The target is an HTH LytTR-type domain-containing protein from Lactobacillaceae.

Target sequence: MKVTYKQIDQSDTTVVVYARAQTDSVTNLIGYITEYNEGDNQIVIHENGRMSIIQISEIITVEVQNKDLTITTTSNIFHVRGALSKMMEKLTQHSFALVSQSATINLRYLDSLVASFSGTMTAHLKNGQQVAVSRRFVPLLRQRIKTLQTQK

Starting binder sequence: EDFDDFDFDDLEDDDDDDDLAGVVAYLEYKQIYRNFKRNGHLSEDAIRLKRALRDFLLRSGRLSARQRQQVADFDRSIERHARIQREAR

Predicted structure:
């Protein structure tokens, strides 16, 4: 199969499959492409009368306190109040993992885990941030990392 | 019959707005179920993750009785599948 990129003057990405016939293989390929959703790679938030579009791949941490979400990205920190369940349904399709009762980290930005004396761990993130991993969540985090490494 | 007819209840939109851990753990467990339905198989690490999530969810006491039953039903189905695969070796 040959795949090429062509820059066009068009806002939406279009995929056209050229094939001699629509075999089962081509139908499966179209199925994979249809399941890909560029919109699922973004969240839209409203903060202080401003609308912001956040790329999920740029999100480093999501934290909740008193119904306020703090979303830390590679470039900005956003504060949002909204439907927690709906937001997390998008994010759990990506490489996020729980580190405490109220915090998740994007495993793409995990640099290292360092054990502490109390049975907790500290997650060192690629942006320099250090995040405590509560004792209760250490086994879950370790297993989540293993599963990500073997998903292929 | 066991896994083809099974599905999880959705979370309510406003349920436990401060309970990030409960929301995420339930959604991850549900995603493992969906992967199993789609693929007919889970890796050993995914089964171990399912077990860790099950233990977390059942100990937390945050699920409704119906949701707890759904978690238990999926767990039983996967553990039976894992046992059959081990015995076939």
């Amino acid at each position: 199969m040959k795949v090429t990129y062509k820059q066009i003057d068009q806002s939406d990405t279009t995929v056209v499959v050229y094939a001699r016939a629509q075999t089962d293989s081509v139908t499966n390929l179209i199925g994979y492409i249809t399941e890909y959703n560029e919109g699922d790679n973004q969240i839209v938030i409203h903060e202080n009368g401003r609308m912001s579009i956040i790329q999920i791949s740029e999100i480093i941490t999501v934290e909740v306190q008193n119904k306020d979400l703090t979303i830390t990205t590679t470039s900005n920190i956003f504060h949002v109040r909204g439907a927690l369940s709906k937001m997390m349904e998008k994010l759990t399709q990506h490489s996020f993992a729980l580190v405490s009762q109220s915090a998740t980290i994007n495993l793409r930005y995990l640099d290292s885990l360092v054990a502490s004396f109390s049975g907790t761990m500290t997650a060192h993130l690629k942006n320099g941030q250090q995040v405590a991993v509560s004792r209760r969540f250490v086994p879950l985090l370790r297993q989540r990392i293993k599963t990500l490494q073997t998903q292929k | 019959e066991d896994f083809d007819d099974f599905d999880f209840d959705d979370l309510e939109d406003d349920d436990d707005d401060d309970d990030l851990a409960g929301v995420v753990a339930y959604l991850e467990y549900k995603q493992i179920y969906r992967n199993f339905k789609r693929n007919g198989h889970l890796s050993e690490d995914a089964i171990r993750l399912k077990r860790a999530l099950r233990d977390f969810l059942l100990r937390s006491g945050r699920l409704s009785a119906r949701q707890r039953q759904q978690v238990a039903d999926f767990d039983r189905s996967i553990e039976r599948h894992a046992r059959i695969q081990r015995e076939a070796r």

All structures and binding effects described here are predicted by computation, and none has been measured.

The mutant D18S/L20E/A21T/L49K comes out far behind the starting design in the prediction, with no reliable bound arrangement. In the starting binder, L20 of helix 2 lies against target V64, M88 and S102 to T104, while A21 meets target L98, Q101 and F137. Putting a charge and a hydroxyl into these largely nonpolar surroundings is probably costly, although the replacements at loop residue D18 and helix 3 residue L49 may contribute.

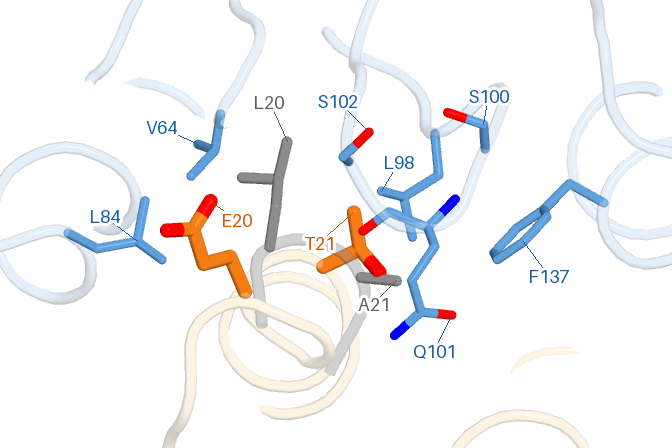
L20E and A21T overlaid on the earlier pose near target V64, L98, Q101 and F137, with old side chains gray, new ones orange and target residues blue. The close-ups each come from a single predicted structure, whose polar contacts are dashed; some don't hold up in repeat predictions, and the text doesn't count them.

With D17W alone, the prediction puts the binder far behind, and its placement becomes uncertain. D17 sits in the loop before helix 2, against target K67. A bulky indole gives up the charge that complements this lysine and may also disturb the loop.

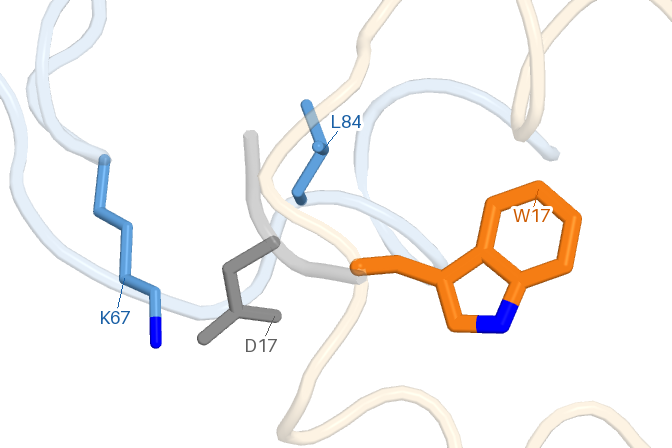
D17W with target K67 and L84.

E28Q comes out ahead in the prediction and becomes the running best. On binder helix 2, E28 forms a salt bridge with target R144, whereas Q28 rests against that arginine and hydrogen-bonds to the backbone of target F96. An amide can donate a hydrogen bond as a carboxylate cannot, which may explain why losing the ion pair pays. Elsewhere, binder D45 gains a salt bridge with target K146.

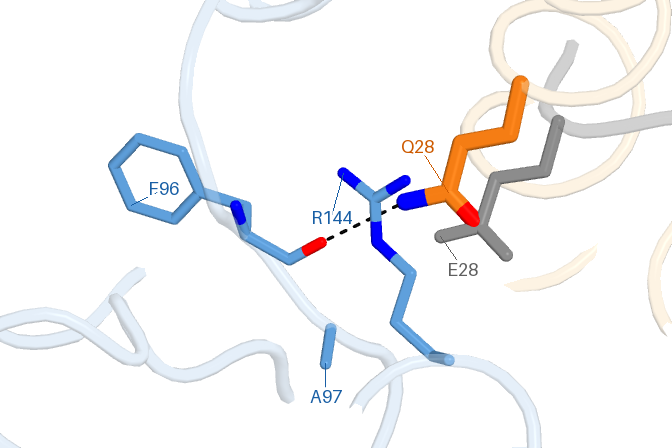
E28Q with target F96, A97 and R144.

The prediction places L11I/D19H/V24R/L49I far behind the running best and finds no dependable pose. Binder V24, on helix 2, normally nestles against target M88, L98 and T104, an unpromising setting for a long, charged arginine. That is only a suspicion, since the mutant also alters binder D19, which hydrogen-bonds to target Q101, and reshapes two leucines at the interface.

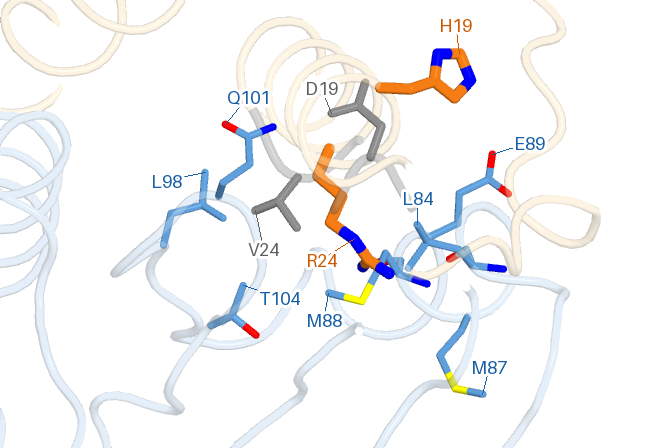
V24R and D19H overlaid on the earlier pose near target M88, L98, Q101 and T104.

V24G also falls far behind in the prediction, without a settled binding mode. Glycine removes the carbons that touch target M88, L98 and T104, and its flexibility tends to weaken a helix. Either effect could explain why this single replacement costs so much.

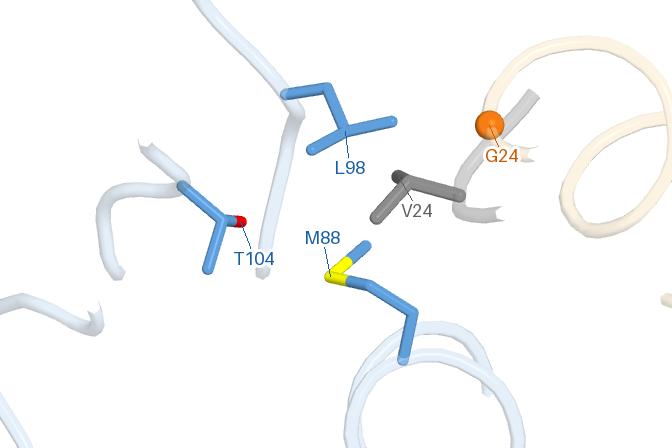
V24G with target M88, L98 and T104.

F8D/D18E/R48K/L49Y moves ahead in the prediction and is carried forward, together with Q28, as the running best. On binder helix 3, L49 touches target Q143, R144 and T147; Y49 retains Q143 and R144 and reaches L140 in place of T147. An aromatic ring plausibly suits this mixture of leucine and long polar side chains.

The other replacements show no evident gain in contacts. Binder E18 stays against target K67 but loses the aspartate's hydrogen bond to its backbone, K48 remains near the like charge of target K146, and position 8 has no lasting contact before or after. This mutant alone cannot apportion the credit.

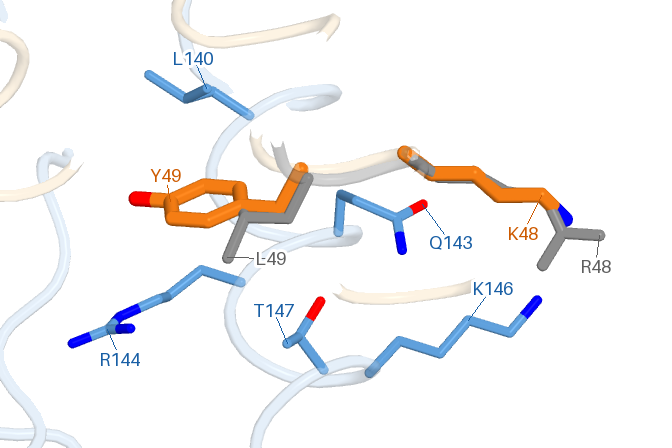
L49Y and R48K with target L140, Q143, R144, K146 and T147.

Made in this new background, V24G again comes out far behind in the prediction, and the binder cannot be placed reliably. The replacements carried forward evidently do not compensate for stripping away the valine that meets target M88 and L98.

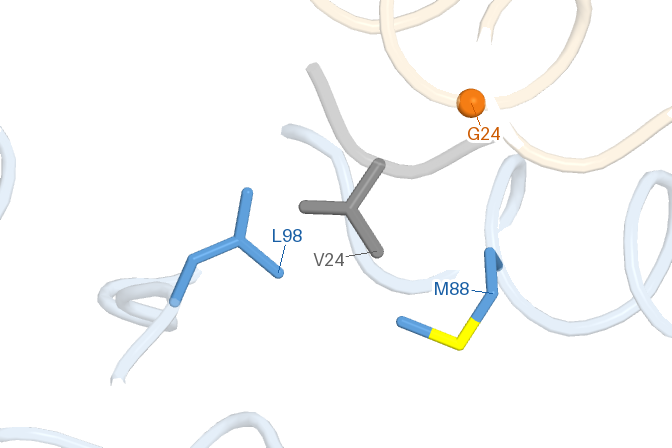
V24G overlaid on the earlier pose near target M88 and L98.

V24E likewise leaves the binder far behind in the prediction. The glutamate touches target A97 and L98 and hydrogen-bonds to the L98 backbone, but no longer reaches M88. The binder shifts, and its L20 leaves target V64. New polar contacts, including a salt bridge from binder D19 to target R136, apparently cannot replace the nonpolar fit of valine.

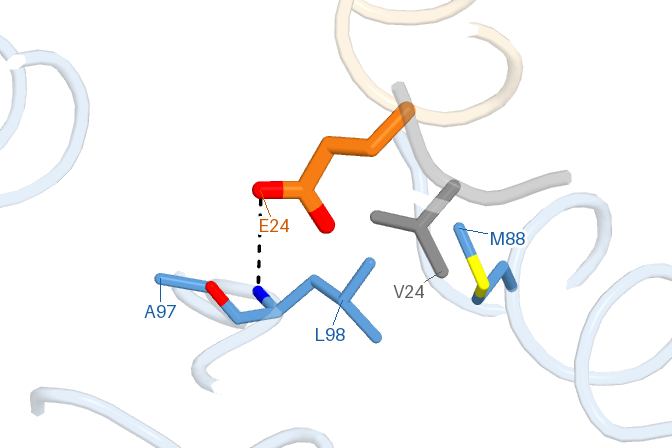
V24E with target M88, A97 and L98.

For D17S/D19Q/L20G/R59D, the predicted result is far behind the running best. Where binder L20 lies against target V64, M88, S102 and A103, glycine merely grazes S85 in a displaced pose. Q19 loses the aspartate's hydrogen bond to target Q101, S17 makes only a glancing contact, and position 59 stays clear of the target. Losing the leucine is a likely cause, though it is not tested separately.

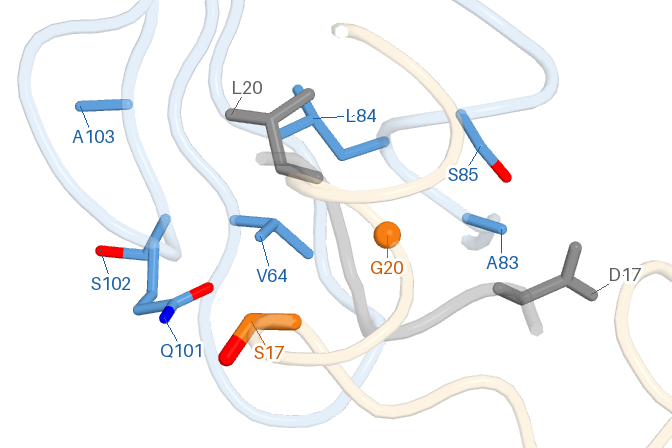
L20G and D17S with target V64, L84, S85, Q101, S102 and A103.

E18R/A21L/V23Y/R59Y comes out behind in the prediction. Binder A21 fits close enough to target Q101 for their backbones to hydrogen-bond; L21 loses that bond and the contact with L98, lying instead against R136 and F137. Binder Y23 gains a hydrogen bond to target E89 but gives up the valine's contacts with L84 and M88. R18 leaves target K67, and Y59 makes no steady contact. The pose moves, suggesting that the larger side chains keep helix 2 from its former seat.

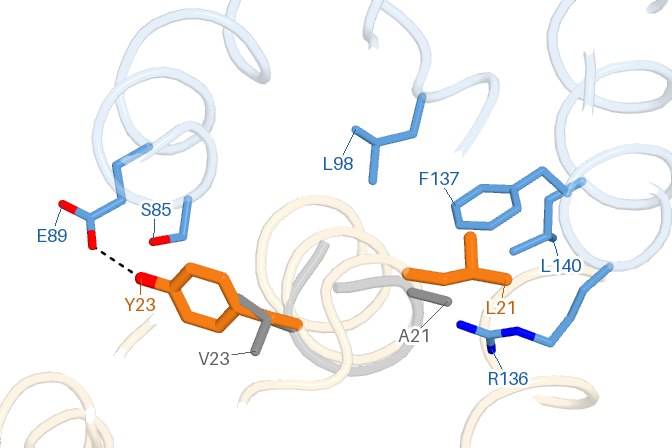
A21L and V23Y near target S85, E89, L98, R136 and F137, with the old binder overlaid on the new pose.

The running best also stays ahead of D16R/A46L/Y49W/R59E in the prediction. Binder W49 keeps the tyrosine's partners and adds target T147, which L46 also touches, while R16 only brushes target L84 and E59 has no stable partner. However, binder D45 loses its backbone hydrogen bond to target Q143 and its contact with K146. The added bulk may unsettle this end of helix 3, but no single replacement can be blamed.

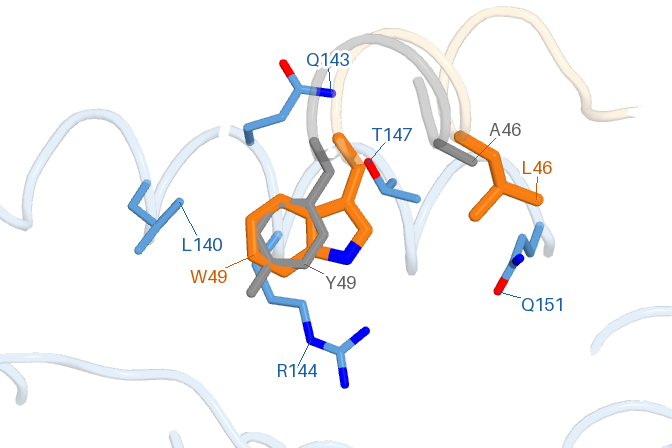
Y49W and A46L with target L140, Q143, R144 and T147.

The reversion Y49L lands behind in the prediction. Leucine again touches target Q143, R144 and T147 but loses L140. Because nothing else is replaced, this mutant shows that tyrosine contributes to the predicted advantage of the running best, perhaps through its reach to L140.

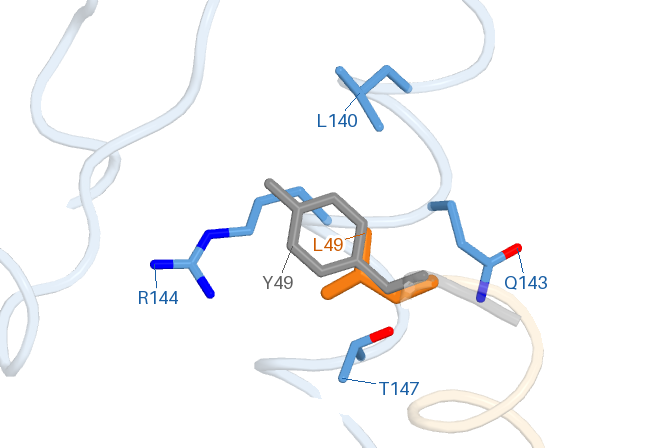
Y49L with target L140, Q143, R144 and T147.

V23T/Q28Y/Q31H/A52S trails far behind in the prediction. Binder Y28 preserves the hydrogen bond to the target F96 backbone and adds one to R144, H31 keeps the contact with target T92, and S52 remains peripheral. The more polar T23, however, loses target M88, and the pose shifts. That loss, or the bulk of Y28, may outweigh the added hydrogen bond, but the contacts do not settle the cause.

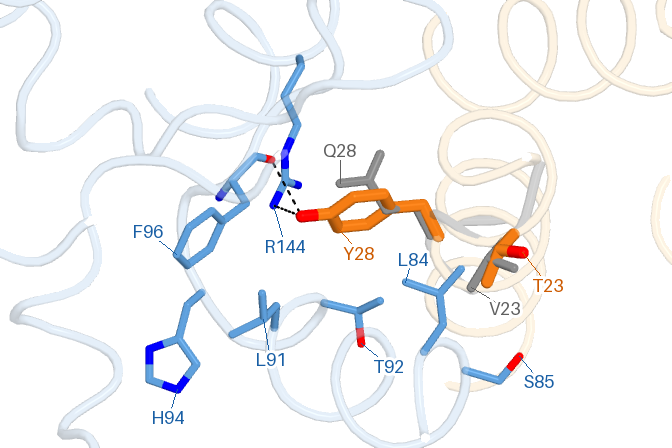
Q28Y and V23T with target L84, S85, T92, F96 and R144.

R59D comes out about level in the prediction, so the running best keeps R59. This helix 3 arginine has no persistent target contact, and aspartate only skims target R136. The indifference to charge reversal suggests that R59D is not the main liability in D17S/D19Q/L20G/R59D.

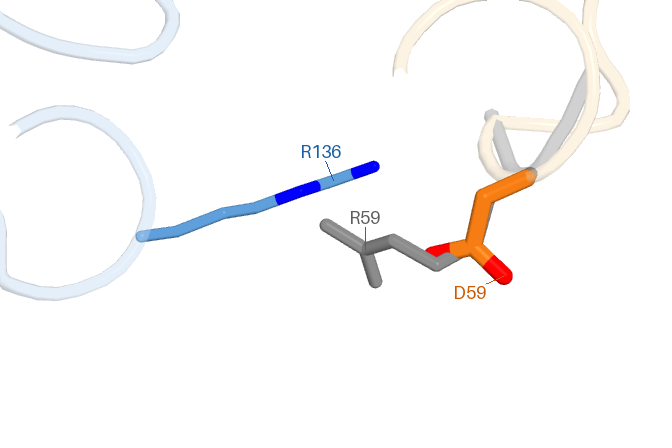
R59D with target R136.

E18Y comes out far behind in the prediction, with no trustworthy pose. Binder E18 lies against target K67, and tyrosine exchanges its flexible, negatively charged side chain for a neutral ring. Lost charge complementarity is a plausible reason, as is a poor fit within the loop.

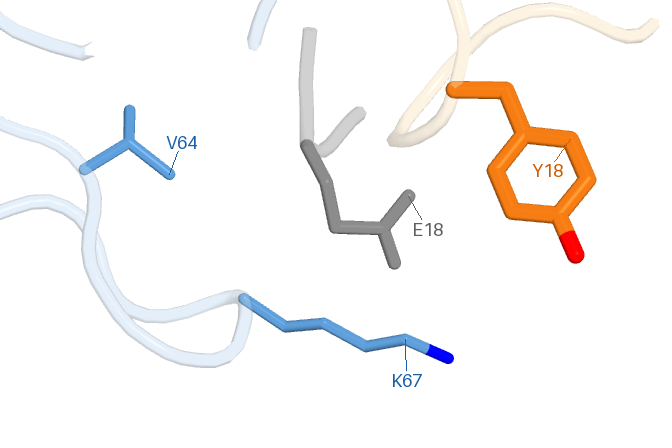
E18Y overlaid on the earlier pose near target V64 and K67.

The best design overall carries F8D/D18E/E28Q/R48K/L49Y. It comes out far ahead of the starting design in the prediction, and its interface is modelled with confidence.

Final binder sequence: EDFDDFDDDDLEDDDDDEDLAGVVAYLQYKQIYRNFKRNGHLSEDAIKYKRALRDFLLRSGRLSARQRQQVADFDRSIERHARIQREAR

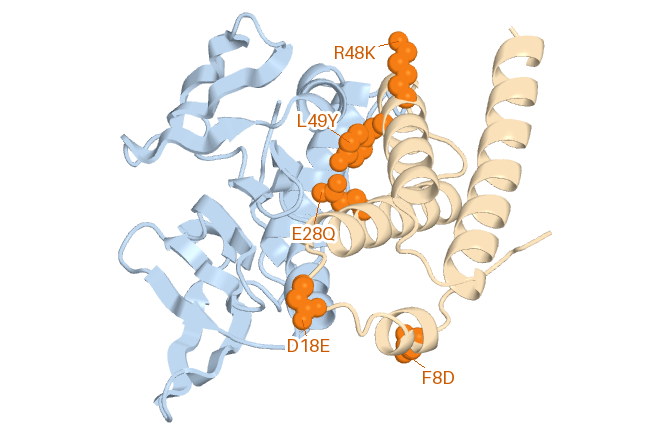
The final complex, with the target pale blue, the binder pale orange and side chains that differ from the start shown as orange spheres.

Against this target, the predictions favor a closely fitting, nonpolar face on binder helix 2: leucine at 20, alanine at 21 and valine at 23 and 24, together covering target V64, L84, M88, L98 and F137. The evidence is firmest at 24, where both glycine and glutamate are strongly disfavored; the other three are replaced only in combination. At binder position 28, glutamine, which reaches the target F96 backbone, is preferred to a salt-bridging glutamate.

On binder helix 3, the predictions favor tyrosine over leucine at 49, against target L140, Q143 and R144. Binder D45, L53 and F56 extend that face, though their alternatives are untested, and position 59 tolerates either charge. In the binder loop, the favored design keeps acidic residues at 17 to 19, with E18 beside target K67 and D19 bonded to target Q101. The changes to avoid are aromatic rings at 17 or 18, and glycine, charge or probably extra bulk in the nonpolar face of helix 2, even when they bring a new hydrogen bond.